# Side-chain changes in a nanobody against a Vibrio GGDEF protein

The starting design was a 115-residue nanobody, modelled with its CDR3 lying along a strand of the target, a GGDEF domain-containing protein from Vibrio. All structures and binding effects here are computed estimates that only experiments could confirm.

Target: RTQGIDFHVAILDLDNFKSLNDRFGHDAGDKSLIHAVNTIKSHLLDCDLLARVGGEEFAIVLRSRSSQQALDTLETIRNALETTTVQHSGCDMSFTASIGVPQVCRLDASFEPLVKRADLALYKAKETGRNRVEFHIGEER

Starting nanobody: QVQLQESGGGLVQAGGSLRLSCAVSGISASEYDMYWYRQAPGKQRELVAIIYSSGRTKYADSAKGRFTISRDNTKNTVYLQMDNLKPEDTAVYYCNAKVDFIHYWGQGTQVTVSS

Predicted structure:
């Protein structure tokens, strides 16, 4: 916890996932979750981590790269979800994701404050149109 | 009832230009995200360009700086202006509309770029 931060945290949430389930059934939702996991994993290094932290919510920990490289990876993931389709019941479907990234502060010494700021950024991504990567732009914490 | 009809394809010399059109019926092209995809022989279909309902655009790396997606709301038509064409751009080009989560496809128009 007194170690320097050598990782980048992001929280990813699938956009309008409830509506997808409501309109096309839980089977479509399940296929969409599987597609999301496979897509995210395909852009991660072996040292990176992906964890499902909710029904349609994922935590991503990126290591062994700069802040800009981490951002590029997250944008690549967002774009891949947007531009690839999933087959369900003879239809081509696609969905998008919103991603929250904490603004790293020199006073941050642990994982918990970063996740909290990532959640705040994710909330802003959803408020400002979804399908985007947002940073927490606060000047404290 | 959503129907998409592409036109404007053909044979063109490398370095030339073409403008593809996609006539949209059954929906308003301005209310939904509209896409151009292409598929070269023996290859997977790939995204070329997006125009979002907001009017914002996005391009695949292979298209950036050479292709421009646009739409004319009075004609309910989406366009792909393709400049500085290369033989690698040879493909069938498909118009696509995303309505909710579902993609609807046109029949495609062939673009052939000779060197």
């Amino acid at each position: 916890r007194t170690q320097g931060i050598d990782f980048h945290v992001a929280i990813l949430d699938l956009d309008n996932f409830k509506s997808l389930n409501d309109r096309f059934g839980h089977d479509a939702g399940d296929k969409s979750l599987i597609h999301a996991v496979n897509t995210i994993k395909s852009h991660l290094l072996d040292c990176d981590l992906l964890a499902r932290v909710g029904g349609e919510e994922f935590a991503i920990v990126l290591r062994s790269r700069s802040s800009q490289q981490a951002l590029d990876t997250l944008e690549t993931i967002r774009n891949a979800l947007e531009t690839t389709t999933v087959q369900h019941s003879g239809c081509d479907m696609s969905f998008t994701a919103s991603i929250g990234v904490p603004q790293v502060c020199r006073l941050d010494a642990s994982f918990e404050p970063l996740v909290k700021r990532a959640d705040l950024a994710l909330y802003k991504a959803k408020e400002t149109g979804r399908n985007r990567v947002e940073f927490h732009i606060g000047e404290e914490r | 009832q959503v129907q998409l009809q592409e036109s404007g394809g053909g044979l063109v010399q490398a370095g030339g230009s073409l403008r593809l059109s996609c006539a949209v019926s059954g929906i308003s092209a301005s209310e939904y995200d509209m896409y151009w995809y292409r598929q070269a022989p023996g290859k997977q279909r790939e995204l070329v360009a997006i125009i979002y309902s907001s009017g914002r655009t996005k391009y695949a790396d292979s298209a950036k700086g050479r292709f421009t997606i646009s739409r004319d709301n009075t004609k309910n038509t989406v366009y792909l202006q393709m400049d500085n064409l290369k033989p690698e751009d040879t493909a069938v080009y498909y118009c696509n509309a995303k309505v909710d989560f579902i993609h609807y496809w046109g029949q495609g128009t062939q673009v052939t770029v000779s060197s």

Numbering runs sequentially along each chain, without an antibody scheme. In CDR3, F101 and H103 made backbone hydrogen bonds to target S94 and D92, while K98, D100 and I102 added side-chain contacts. In CDR2, Y52 and K58 faced the target helix carrying E75, R78, N79 and E82.

## K58S

The way I see it, K58S was a non-event for predicted binding. The CDR2 lysine had formed salt bridges with target E75 and E82 and a hydrogen bond with N79, but sat near the positive R78. Serine made no lasting contact, while binder F101 picked up target F95. Relief from repulsion may have offset the lost bonds.

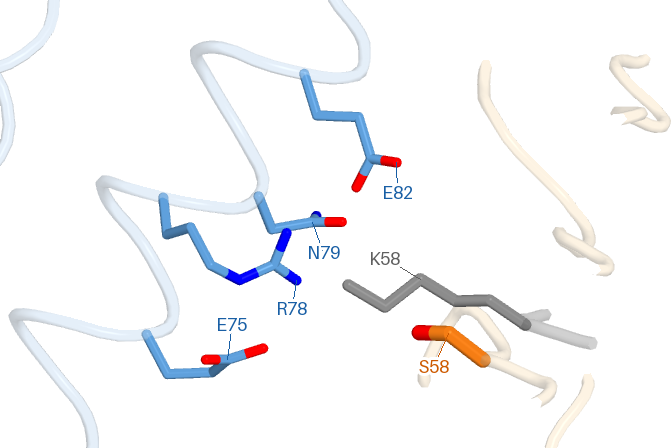
K58S near target E75, R78, N79 and E82, with the old side chain gray, the new one orange and target residues blue. Dashes in these pictures mark polar contacts in a single prediction; the discussion ignores those that don't recur across predictions.

## Y52R

The computed verdict on Y52R was neutral. The CDR2 tyrosine had lain against target E82 and hydrogen-bonded to it. Arginine formed a salt bridge there instead but brought its charge close to target R78, plausibly an even trade.

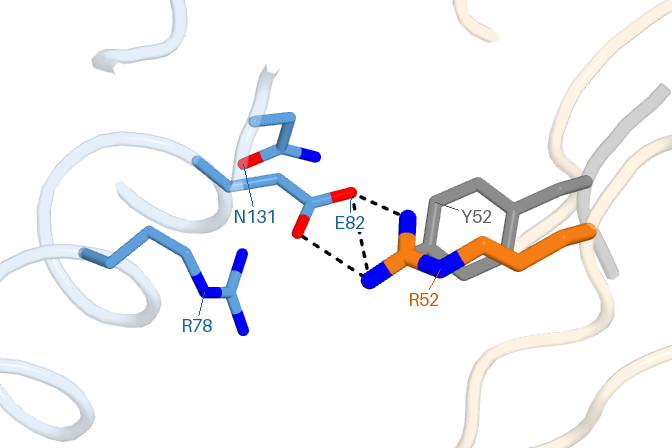
Y52R with target R78, E82 and N131.

## K58Q

K58Q yielded a predicted binder equivalent to the running best, still the starting design. Glutamine gave up the lysine's salt bridges and hydrogen-bonded to target R78, turning an unfavorable neighbor into a partner.

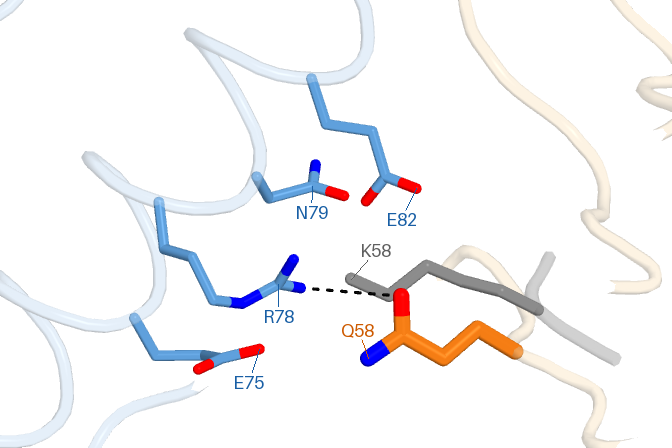
K58Q with target E75, R78, N79 and E82.

## F101V

As I read the prediction, F101V was a loss for binding. The CDR3 phenylalanine had nestled among target N16, S19, L20, F24 and M93. The valine variant could not be placed reliably, so its contacts are unknown, but so short a side chain probably left that pocket underfilled.

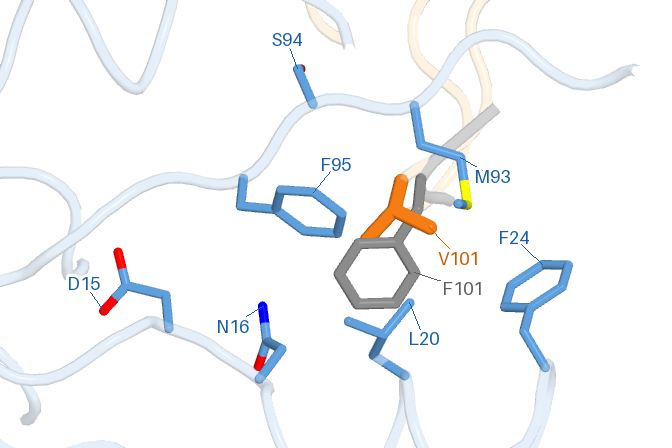
F101V with target N16, L20, F24 and M93.

## F101Q

For F101Q, the predicted verdict was a large loss. No trustworthy binding arrangement emerged. Glutamine reaches farther than valine, but its polar amide is presumably a poor substitute for a ring against target L20, F24 and M93.

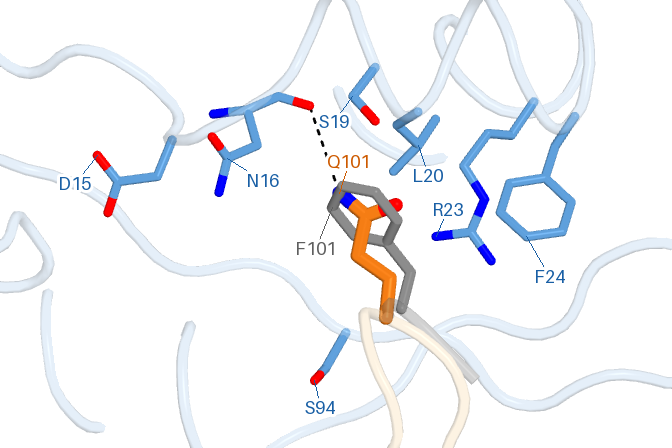
F101Q with target N16, S19, L20 and F24.

## F101W

F101W gave a binder expected to match the running best. Tryptophan kept the backbone bond to target S94 and the packing against S19, L20, F24 and M93, exchanging N16 for R23 and F95. The pocket apparently accepted a larger ring without rewarding it.

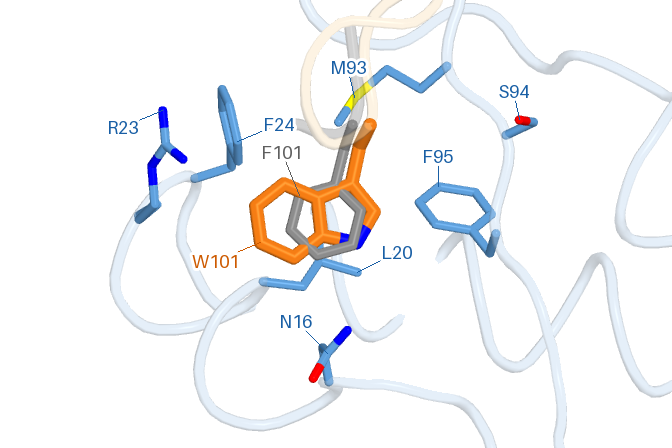
F101W with target L20, R23, F24, M93 and F95.

## D100K

To my eye, D100K was a loss for modelled binding. The CDR3 aspartate had rested against target R23 in a salt bridge. With lysine the model settled on no dependable position, likely because the change replaced attraction with repulsion.

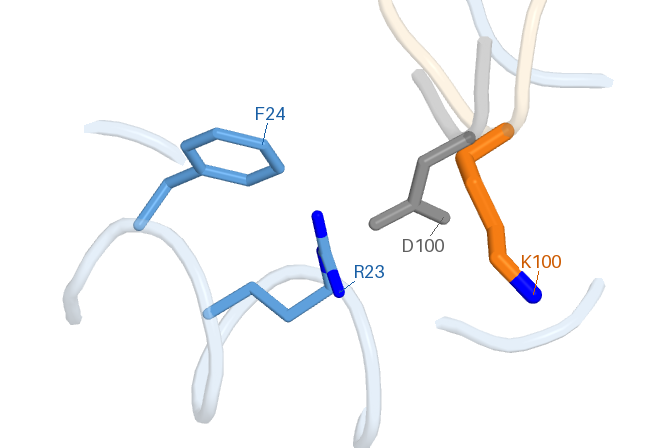
D100K with target R23 and F24.

## I102S

The computed verdict on I102S was a loss. This CDR3 isoleucine had covered target F24, C91 and M93, and the serine variant's placement was uncertain. A small hydroxyl side chain would probably leave that hydrophobic patch poorly buried.

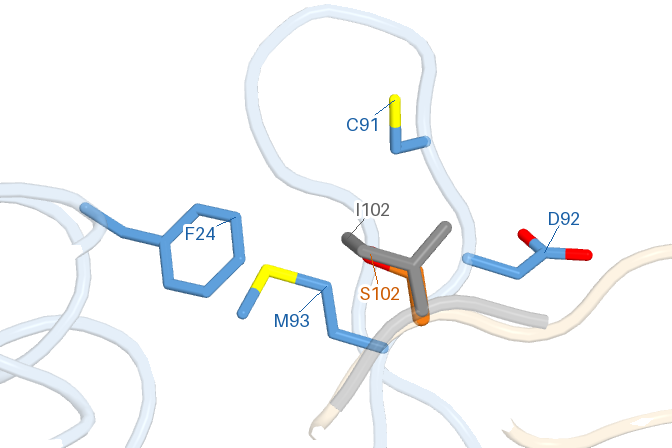
I102S with target F24, C91 and M93.

## K98L

K98L yielded a looser predicted binder. The CDR3 lysine had hydrogen-bonded to both the backbone and side chain of target S94. Leucine's side chain can make neither bond, which may be why no convincing complex was found.

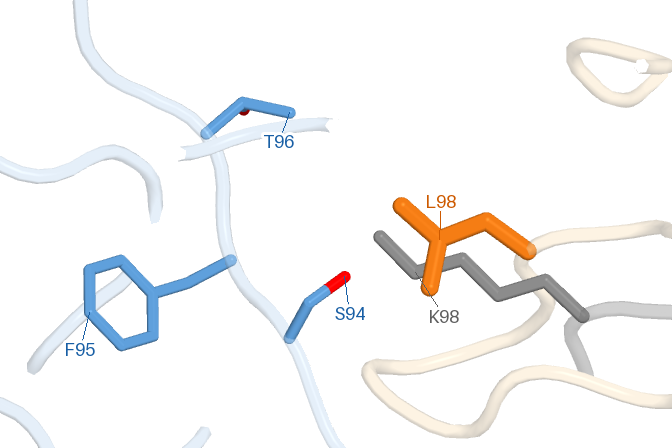
K98L with target S94, F95 and T96.

## Y52L

I read Y52L as a loss for predicted binding. The variant had no well-defined position on the target. Tyrosine and arginine could both offer target E82 a polar group, so leucine's lack of one is a reasonable explanation.

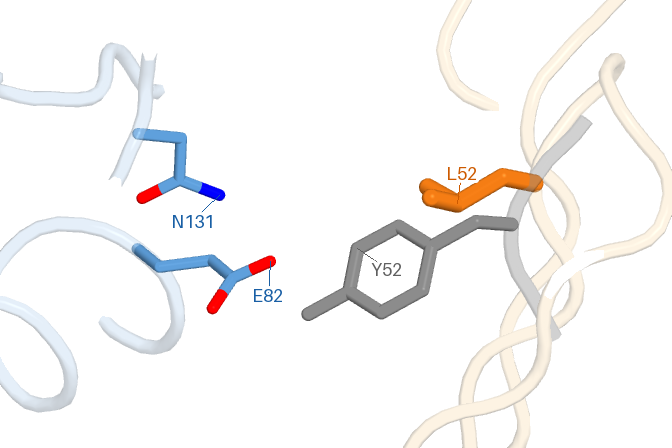
Y52L with target E82 and N131.

## F101Y

For F101Y, the modelled verdict was neutral. Tyrosine kept the backbone bond to target S94, packed against L20, F24, M93 and F95, and added hydrogen bonds to the backbone of N16 and L20. Those bonds may only have repaid the cost of taking a hydroxyl out of water.

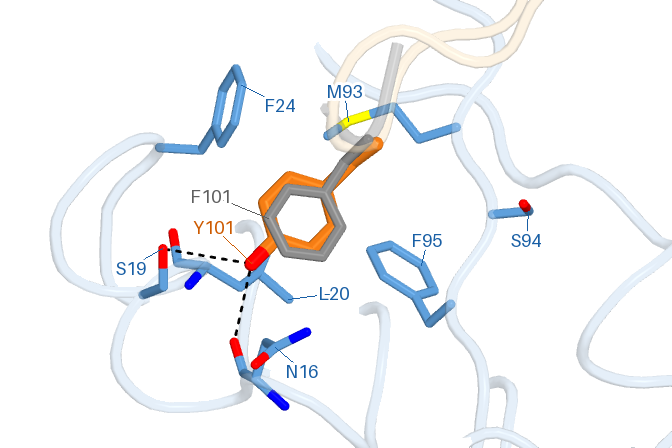
F101Y with target N16, L20, F24, M93 and F95.

## F101H

F101H produced a binder expected to be looser than the running best. Its contacts could not be determined with confidence. Histidine is aromatic, but smaller and more polar than the three rings tolerated here, suggesting that the pocket needed hydrophobic area as well as flatness.

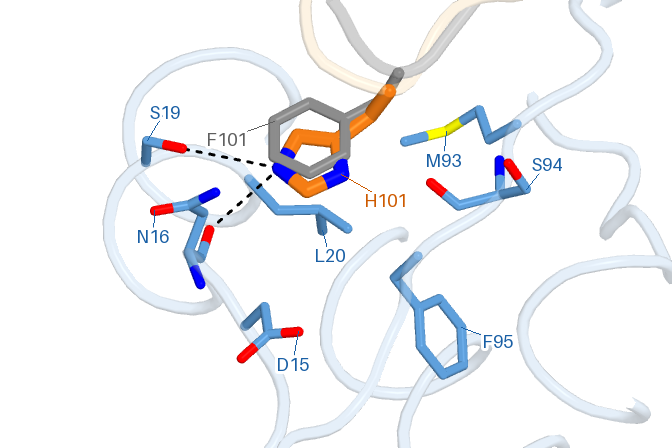
F101H with target N16, S19, L20 and M93.

## I50M

As I see it, I50M was a non-event for computed binding. The CDR2 isoleucine had only grazed target E82 and T83. Methionine leaned more firmly on E82, but nonpolar contact with a charged residue probably offered little.

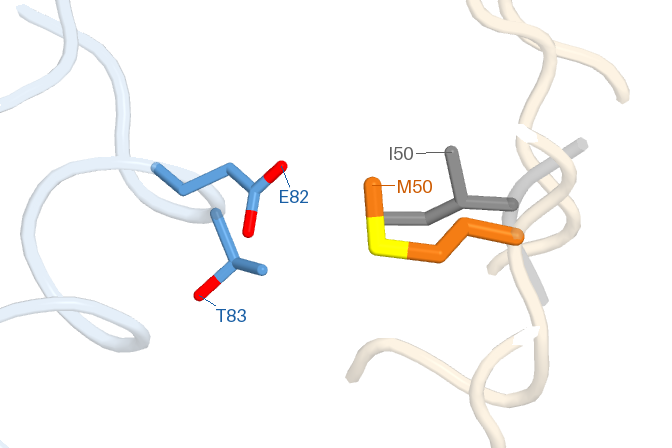
I50M with target E82 and T83.

## K58N

The predicted verdict on K58N was neutral. Asparagine lost the lysine's bonds and merely brushed target R78. With serine and glutamine also tolerated, the original salt bridges seemed to contribute little overall.

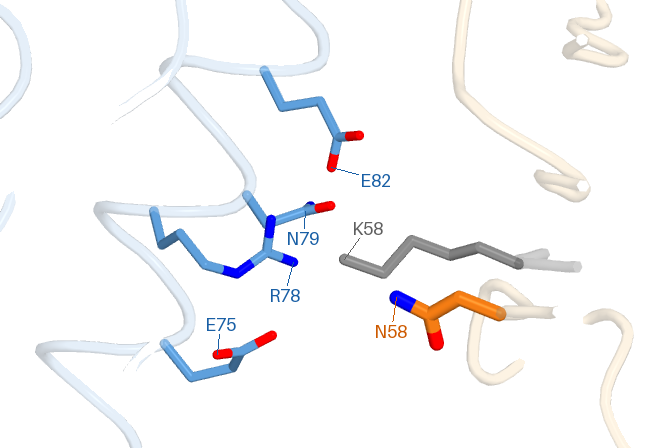
K58N with target E75, R78, N79 and E82.

## K98R

K98R yielded a much tighter predicted binder and became the running best. Like lysine, arginine hydrogen-bonded to the backbone and side chain of target S94. Elsewhere, binder Y35 in CDR1 gained packing and a hydrogen bond with target E82. Arginine's broader donor group may have seated the nanobody better, though the contacts at position 98 alone do not explain the gain.

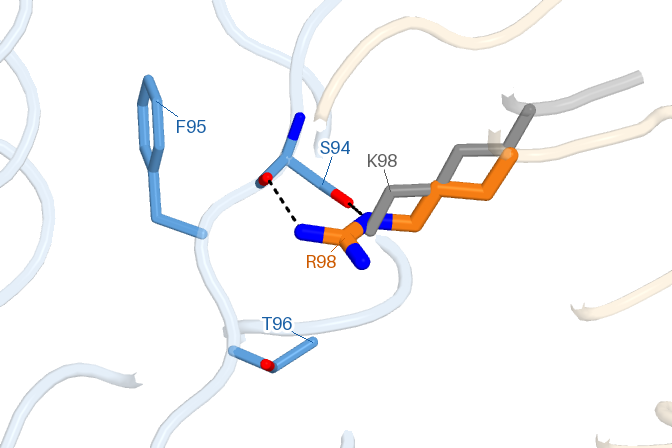
K98R with target S94, F95 and T96.

## D33N

My reading is that D33N, added to K98R, was a gain for predicted binding, so both were carried forward. The CDR1 aspartate had held a negative charge near target E82. Asparagine, similar in size but neutral, hydrogen-bonded to it instead, and probably helped by replacing repulsion with attraction.

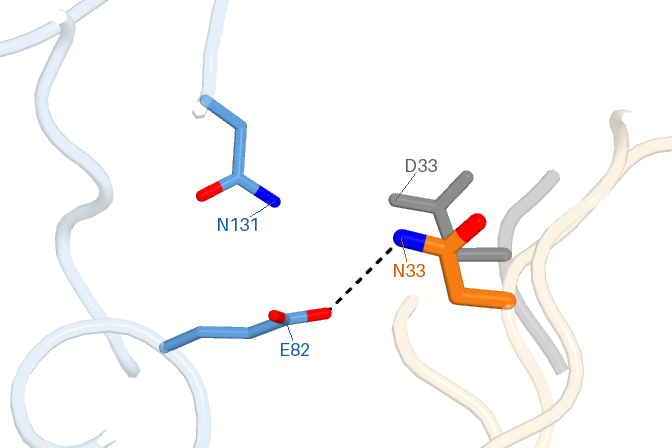
D33N with target E82 and N131.

## The D33N+K98R design

The best design overall was D33N+K98R, predicted to bind far better than the start, with a confidently modelled interface.

Final nanobody: QVQLQESGGGLVQAGGSLRLSCAVSGISASEYNMYWYRQAPGKQRELVAIIYSSGRTKYADSAKGRFTISRDNTKNTVYLQMDNLKPEDTAVYYCNARVDFIHYWGQGTQVTVSS

Binder N33, Y35 and Y52 all hydrogen-bonded to target E82. From the framework, Y37 and L47 met target T83, and W105 bonded to target D92. Two like-charge pairings were present: binder R56 near target R132, and binder K58 near target R78.

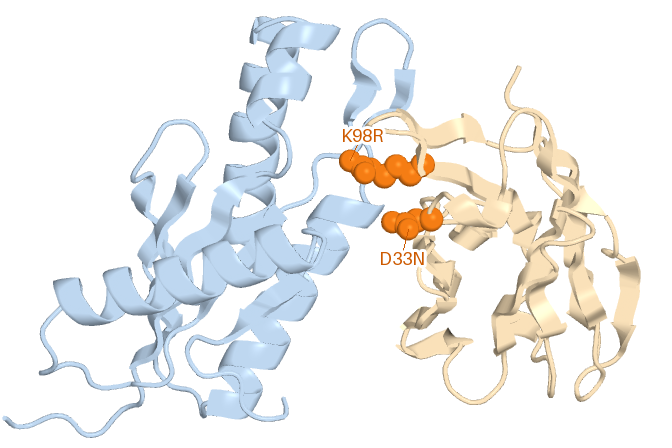
The final complex, with the target pale blue, the binder pale orange and the changed side chains as orange spheres.

## What this target wants

The predictions favor a CDR3 that pairs with the target strand at D92 and S94 and covers the hydrophobic surface around L20, F24 and M93. Binder position 101 needs a large, mostly nonpolar ring (F, W or Y), and 102 prefers isoleucine to serine. Position 100 suits an acid facing target R23. Position 98 wants a long hydrogen-bond donor for target S94, with arginine well ahead of lysine.

Around target E82, the predictions favor hydrogen-bond donors: asparagine at binder position 33, the existing tyrosine at 35, and tyrosine or arginine at 52. Positions 50 and 58 tolerated every change tried. They argue against V, Q or H at 101, leucine at 52 or 98, and like charges at 33 and 100, where the binder faces target E82 and R23.